# A nanobody against BolA-like protein 2

The starting design is a 123-residue nanobody that sits across a helical face of mammalian BolA-like protein 2 and lays its CDR3 along a neighbouring strand. Every structure and outcome here is a computed prediction, with no laboratory measurement behind it.

Target: MELSSDYLREKLQRGLEAEHVEVEDTTLNRCATSFRVLVVSAKFEGKPLLQRHRLVNECLAEELPHIHAFEQKTLTPEQWTRERRK

Starting binder: EVQLLESGGGEVQPGGSLRLSCAASGFTLSDYINSWYRQAPGKQREWVSTITYSGSTYYAESVKGRFTISRDNAKNTLYLQMSSLRAEDTAVYYCATIKLNTYYGRATGPIYWGQGTLVTVKP

This is the structural model for those sequences.
């Protein structure tokens, strides 16, 4: 399976109804495919981090078996607004 | 100590059935996404099936309709029910667990693997 940042971004946007998604390919030379994602979704409201991360993992369940390292940051829209302000 | 131990492999004729088991110790399977992989002689390891936290299941196209993944949380055991077996299903089957960091979402541990169990489908 060939995985791209655009593919993952679109799947996360649809699956989590995310208002913002950033996907970074963090694959190092001579290493297996790796990604870092930022997902902003109202579906995270009222949920502890473990539950938010499981929602992301559930959304990407078909892709995760093919990804060596996967990092995620999960924000509510309110948290995203605060992080964009210094 | 973390272990995954596969069992249930053996020889079977085409069209036959087998049930593979993967007993986990040292961790709780349902805290993770669990998968089966297989590796035929001289080939690269390939993904077979995945079961998620919620029990949703996914299958490689080559096994859809013939294989069923399941998990018994009380026994901390992953299963693969294989039916309508074909010669191309001959492989060593491995169970694996995907660990992802729950804070910041970083993967901090490796995918845990079992030692494998051999399935041979005779021609």
């Amino acid at each position: 399976m060939e995985l791209s940042s655009d593919y993952l971004r679109e799947k996360l946007q649809r699956g989590l109804e995310a208002e913002h998604v950033e996907v970074e390919d963090t694959t190092l030379n001579r290493c297996a495919t790796s990604f870092r994602v930022l997902v902003v979704s109202a579906k995270f409201e009222g949920k502890p981090l473990l539950q938010r991360h499981r929602l992301v993992n559930e959304c990407l369940a078909e892709e995760l078996p093919h990804i060596h390292a996967f990092e995620q940051k999960t924000l509510t829209p309110e948290q995203w607004t605060r992080e964009r302000r210094k | 100590e973390v272990q995954l131990l596969e069992s249930g492999g053996g020889e079977v004729q085409p069209g036959g059935s087998l049930r593979l088991s993967c007993a986990a110790s040292g961790f709780t399977l349902s805290d993770y996404i669990n998968s089966w992989y297989r590796q035929a002689p001289g080939k690269q390891r390939e993904w077979v099936s995945t079961i998620t936290y919620s029990g949703s299941t996914y299958y490689a196209e080559s096994v859809k309709g013939r294989f069923t993944i399941s998990r018994d949380n009380a026994k901390n055991t992953l299963y693969l029910q294989m039916s309508s077996l074909r010669a191309e299903d001959t492989a060593v089957y491995y169970c694996a667990t995907i660990k992802l960091n729950t804070y910041y979402g970083r993967a901090t541990g490796p995918i845990y693997w079992g030692q494998g169990t051999l399935v041979t489908v005779k021609p």

Numbering is sequential along each chain, not by antibody convention. On the helical face, binder Asp31 forms a salt bridge with target Arg54, while binder Thr52 and Ser54 hydrogen-bond to target Glu58. The binder's Ile33, Tyr53 and Leu100 gather around target Asn57, and its framework residues Tyr37 and Trp47 meet target Pro65. The CDR3 backbone pairs with target Phe70 and Gln72.

## Design 1

Tyr103Trp + Gly105Asn, both in CDR3, is predicted to be tolerated, and the start remains the running best. Either ring at 103 only grazes target Leu49. Position 105 loses its backbone bond to target Gln72, and hydrogen bonds to target His53 and Pro65 also go, so the contacts do not explain the even result.

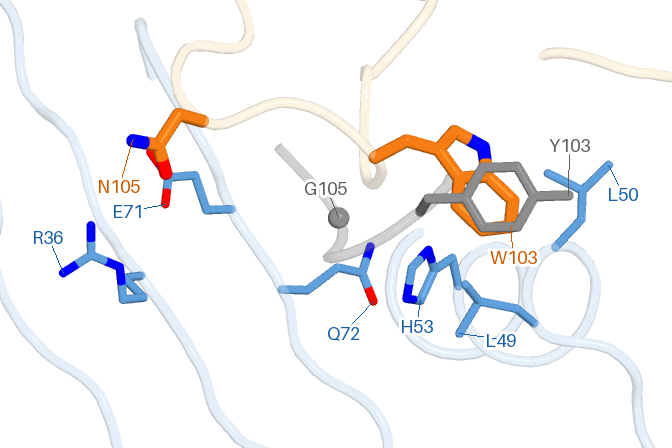
Tyr103Trp + Gly105Asn near target Leu49, Glu71 and Gln72, with old side chains gray, new ones orange and target residues blue. The close-ups each come from a single predicted structure, whose polar contacts are dashed; the description keeps to bonds found in a majority of the models.

## Design 2

Asp31Phe + Thr50Ser is expected to hurt badly. The model cannot place this binder reliably. Phenylalanine cannot supply CDR1's salt bridge to target Arg54, a likelier cause than trimming CDR2's Thr50, which only brushes the target, though the two are not separated.

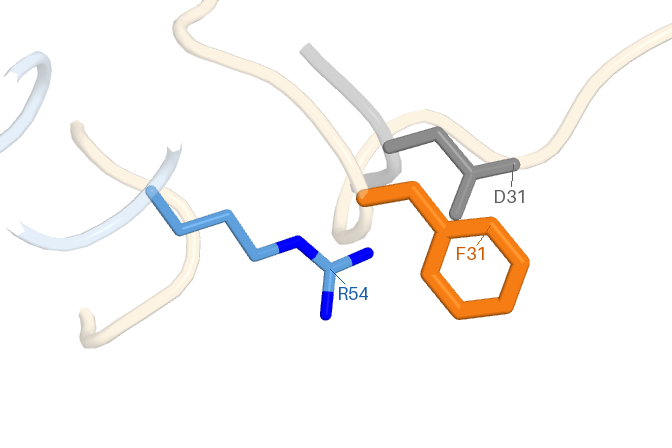
Asp31Phe beside target Arg54.

## Design 3

Ala107Met + Gly109Ser is predicted to be advantageous and becomes the running best. CDR3 position 107 trades a backbone bond with target Phe70 for packing against target His53. Ser109 now lightly touches that phenylalanine, and binder Arg106 gains a salt bridge to target Glu71. The loop seems to settle differently, through either replacement or both.

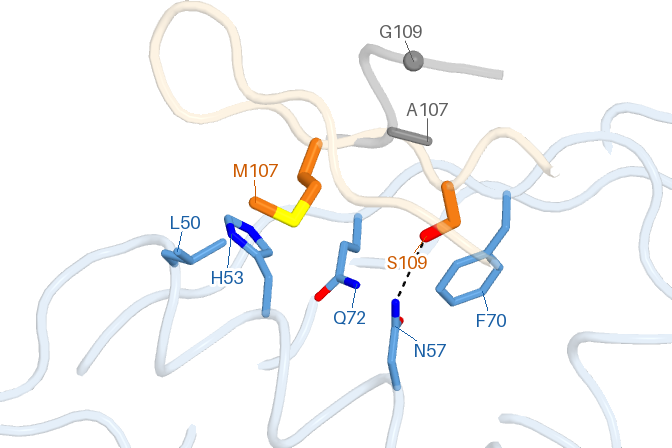
Ala107Met + Gly109Ser near target His53 and Phe70, with the old binder laid onto the new pose.

## Design 4

Asp31Phe + Thr108Met is predicted to be very damaging. Phe31 keeps a backbone hydrogen bond to target Arg54 but forfeits the salt bridge, while CDR3 position 108 loses a faint contact with target Phe70. A second setback involving Phe31 suggests that the charge matters.

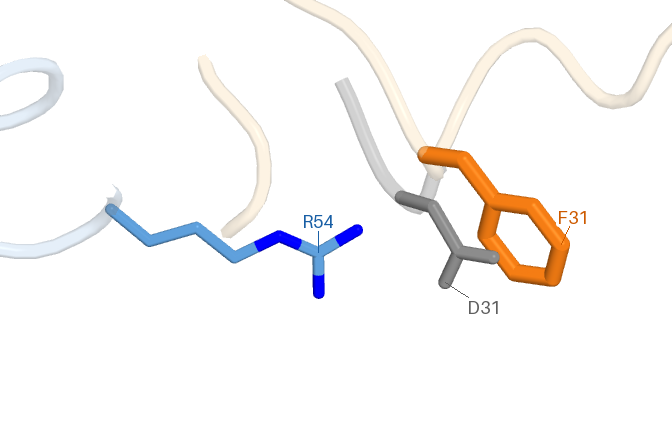
Asp31Phe with target Arg54.

## Design 5

Tyr53Ser + Gly105Glu is predicted to destabilize the complex greatly. In CDR2, Tyr53 covers target Arg54, Asn57 and Glu58; serine offers just a backbone hydrogen bond to the last. Glu105 pairs with target Lys73 but approaches the like-charged target Glu83. Lost packing, repulsion or both may outweigh the new salt bridge.

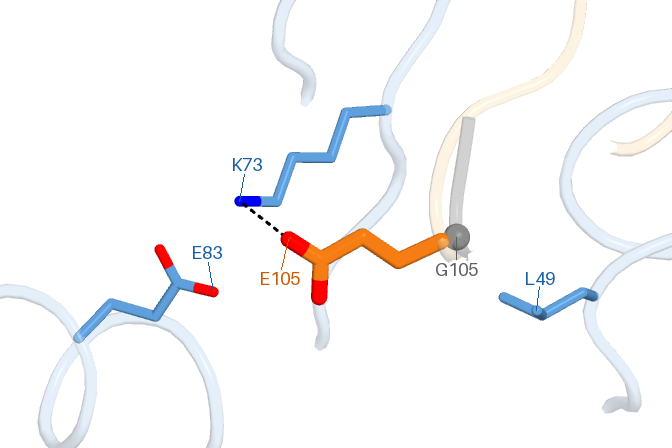
Gly105Glu near target Lys73 and Glu83.

## Design 6

Tyr53Arg + Ile111Leu is expected to hurt severely, and no dependable pose emerges. Arginine removes the ring and would bring positive charge beside target Arg54. Ile111 in CDR3 has no lasting target contact, although replacing it could affect the loop.

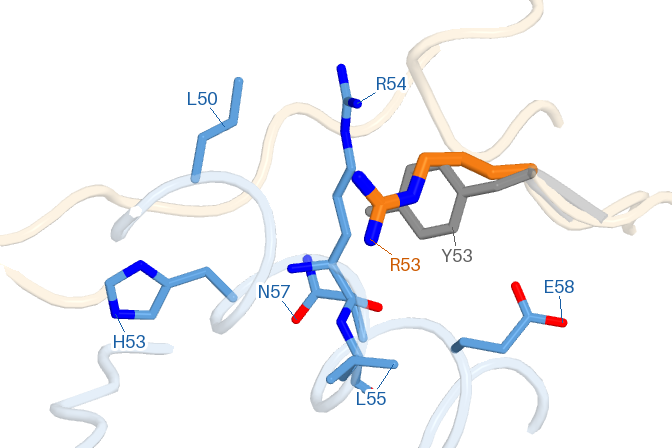
Tyr53Arg near target Arg54, Asn57 and Glu58, with the variant laid onto the earlier design's pose.

## Design 7

Ile33Asn + Arg106Glu is predicted to be highly damaging. CDR1 position 33 exchanges packing on target Asn57 and Ala61 for a hydrogen bond to the former's backbone. Reversing the charge at 106 removes the salt bridge to target Glu71. The binder shifts, losing its Tyr37 bond to target Pro65 and its Tyr53 packing on target Asn57.

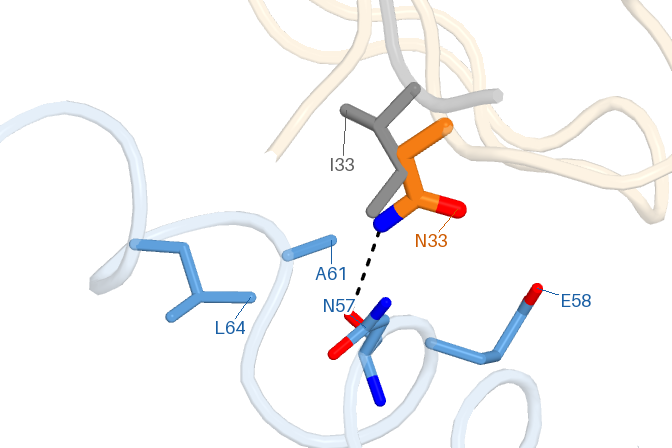
Ile33Asn near target Asn57 and Ala61.

## Design 8

Thr52Ile + Leu100Ile is predicted to be strongly destabilizing, leaving the binder's placement uncertain. Isoleucine lacks the hydroxyl that Thr52 offers target Glu58. Leu100 touches the helix only lightly in the running best, but branching nearer the backbone might also disturb CDR3.

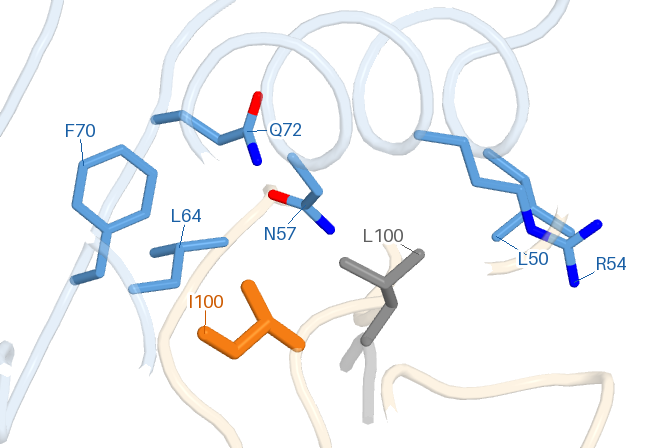
Leu100Ile near target Leu50, Arg54 and Asn57.

## Design 9

Tyr32Glu + Tyr104Gly is expected to help, and both replacements join the running best. Neither position, in CDR1 and CDR3 respectively, holds a steady target contact before or after. However, binder Leu100 now rests against target His53 and Arg54, so the benefit may come indirectly through loop shape.

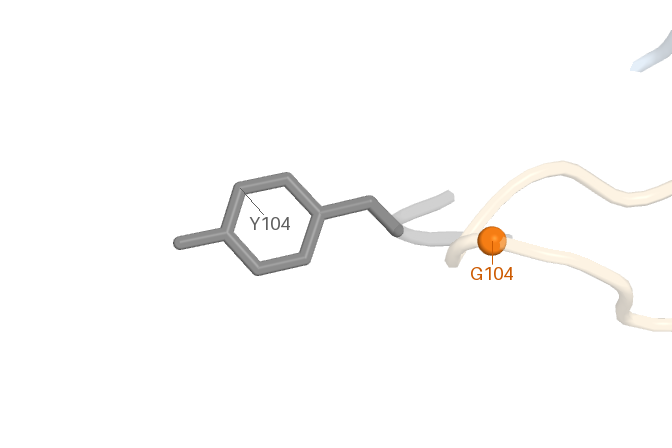
Tyr104Gly, with the old binder laid onto the new pose and no target residue close enough to draw.

## Design 10

Tyr53Asp + Met107Tyr is expected to do heavy damage. Without a reliable pose, the cause is conjecture. Aspartate cannot reproduce the broad packing of Tyr53, and a rigid ring may fit poorly where Met107 lies against target His53 and Gln72.

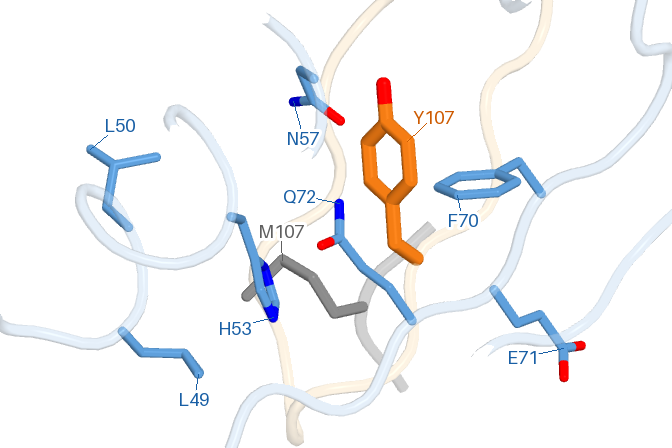
Met107Tyr near target His53 and Gln72.

## Design 11

In CDR1, Asp31Glu + Ile33Pro is predicted to destabilize the complex severely. No convincing arrangement is found. Glutamate keeps the charge facing target Arg54 but lengthens its reach, while proline may distort the backbone and lose the packing on target Asn57 and Ala61.

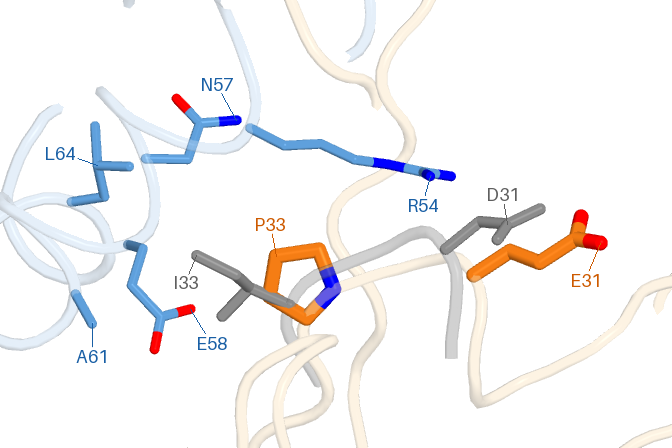
Asp31Glu + Ile33Pro near target Arg54, Asn57 and Ala61.

## Design 12

Tyr58Lys + Thr108Phe is expected to hurt greatly. Lys58 in CDR2 gains a salt bridge with target Glu62 but no longer covers target Ala61. Phe108 lies against target Glu71, as threonine does. The charge pair may be a poor substitute for the ring, or the bulk at 108 may be unwelcome.

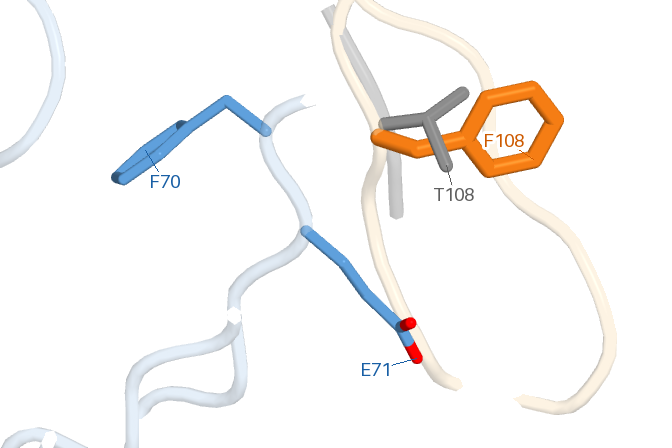
Thr108Phe beside target Phe70 and Glu71.

## Design 13

Tyr58Asn + Arg106Tyr is predicted to be very damaging, and the pose is unresolved. Asparagine is probably too small to span target Ala61 and Glu62. Tyrosine at 106 would relieve repulsion from target Arg36 but sacrifice the salt bridge to target Glu71.

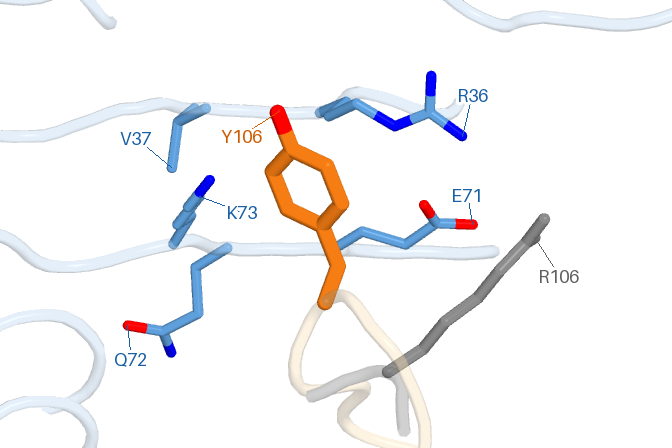
Arg106Tyr near target Arg36 and Glu71.

## Design 14

Ile33Phe + Thr108Val is expected to hurt, though less than the preceding design. Phe33 keeps the existing packing and reaches target Leu64, but binder Tyr53 comes off target Glu58, perhaps through crowding. Val108 also loses threonine's contact with target Glu71.

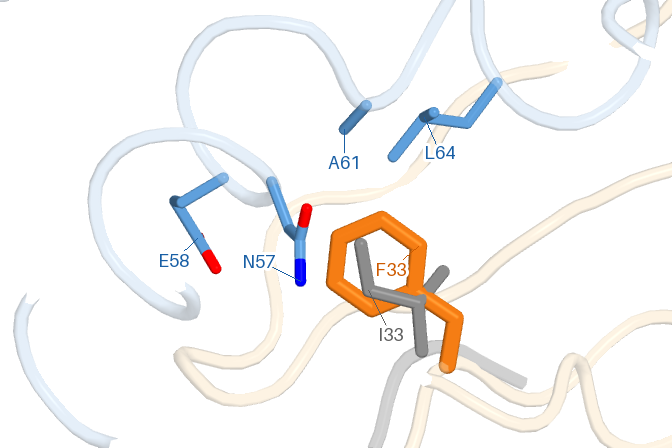
Ile33Phe near target Asn57, Ala61 and Leu64.

## Design 15

In CDR2, Tyr53Phe + Ser54Glu is predicted to be strongly destabilizing. The ring still packs, but the hydrogen bonds to target Asn57 and Glu58 disappear with the hydroxyls. Glu54 also puts an acid against target Glu58, which probably adds to the cost.

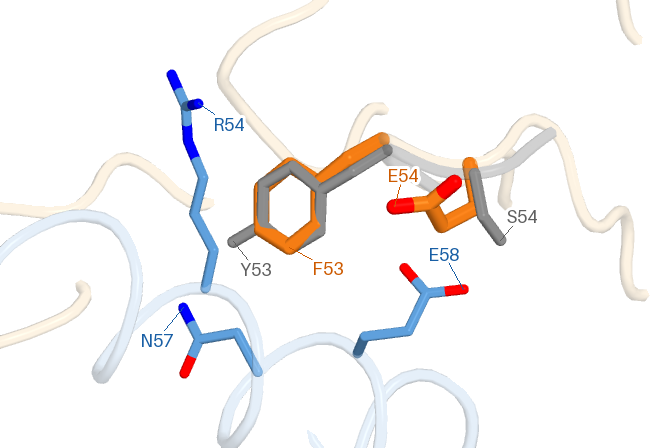
Tyr53Phe + Ser54Glu with target Arg54, Asn57 and Glu58.

## Design 16

Asp31Trp + Ser54Tyr is expected to hurt badly. Trp31 lies on target Arg54 without the salt bridge, and Tyr54 lies on target Glu58 without the hydrogen bond. Aromatic contact apparently cannot replace polar partners for these charged residues.

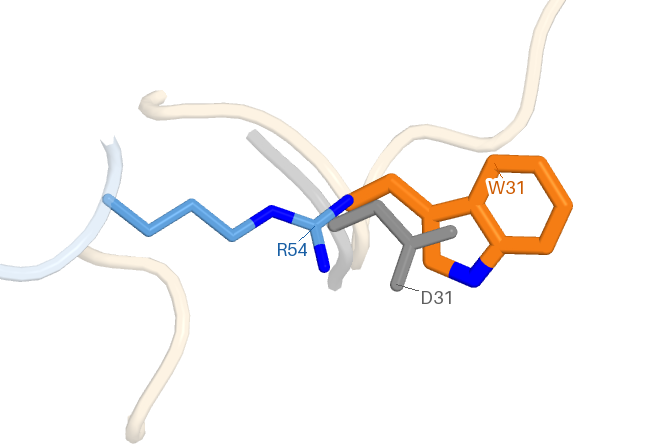
Asp31Trp beside target Arg54.

## Design 17

Ile98Arg + Met107Ala, in CDR3, is predicted to stabilize the complex and is carried forward. Arg98 keeps packing on target Leu64 and hydrogen-bonds to the backbone of target Leu64 and Ile67, a natural role for a long side chain tipped with donors. Ala107 retains methionine's contacts with target His53 and Gln72, suggesting that its bulk is dispensable. Binder Thr102 also gains packing and a hydrogen bond with target His53. Either replacement could contribute.

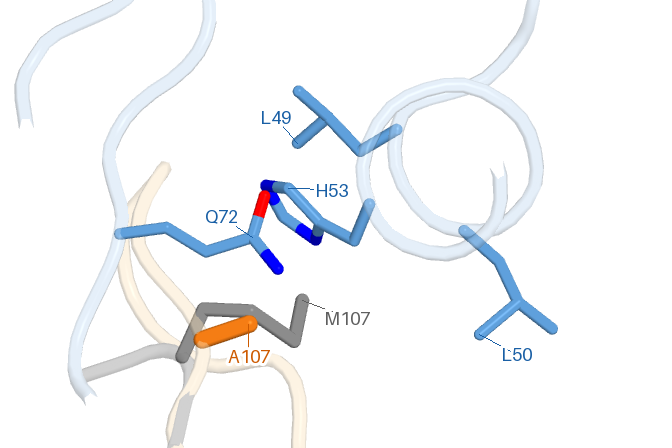
Met107Ala near target His53 and Gln72.

## The final design

Design 17 is the best overall, with a large predicted advantage over the start. It carries Tyr32Glu + Ile98Arg + Tyr104Gly + Gly109Ser, with position 107 back at alanine.

Final binder: EVQLLESGGGEVQPGGSLRLSCAASGFTLSDEINSWYRQAPGKQREWVSTITYSGSTYYAESVKGRFTISRDNAKNTLYLQMSSLRAEDTAVYYCATRKLNTYGGRATSPIYWGQGTLVTVKP

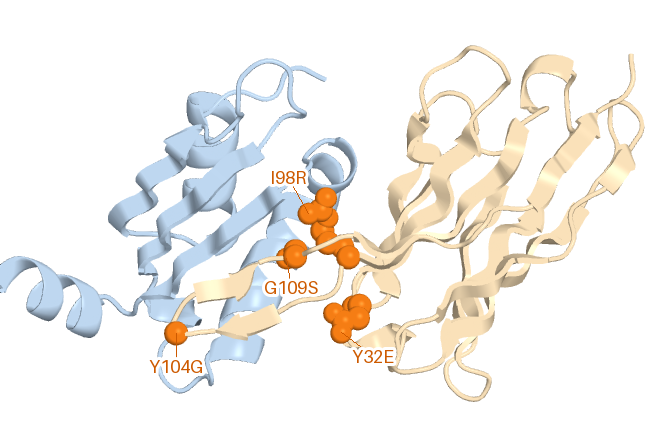
The final complex, with the target pale blue, the binder pale orange and side chains that differ from the start as orange spheres.

## What this target wants

Because replacements come in pairs, preferences at single positions are inferences. On the helical face, the predictions favor aspartate at binder position 31 for target Arg54, and small hydroxyl side chains at 52 and 54 for target Glu58. They favor a compact hydrophobe at 33 and tyrosines at 53 and 58 to cover the helix, with framework Tyr37 and Trp47 around target Pro65.

In CDR3, they favor arginine at 98 to reach the target backbone, Leu100 and Thr102 around target His53, and Arg106 opposite target Glu71. Small residues suffice along the strand: in the final model, binder Ala107 and Ser109 pair with the backbone of target Gln72 and Phe70, and the serine also hydrogen-bonds to target Asn57.

The predictions argue against trading polar partners for bulk, removing the CDR2 tyrosines, or placing acids beside target Glu58 or Glu71.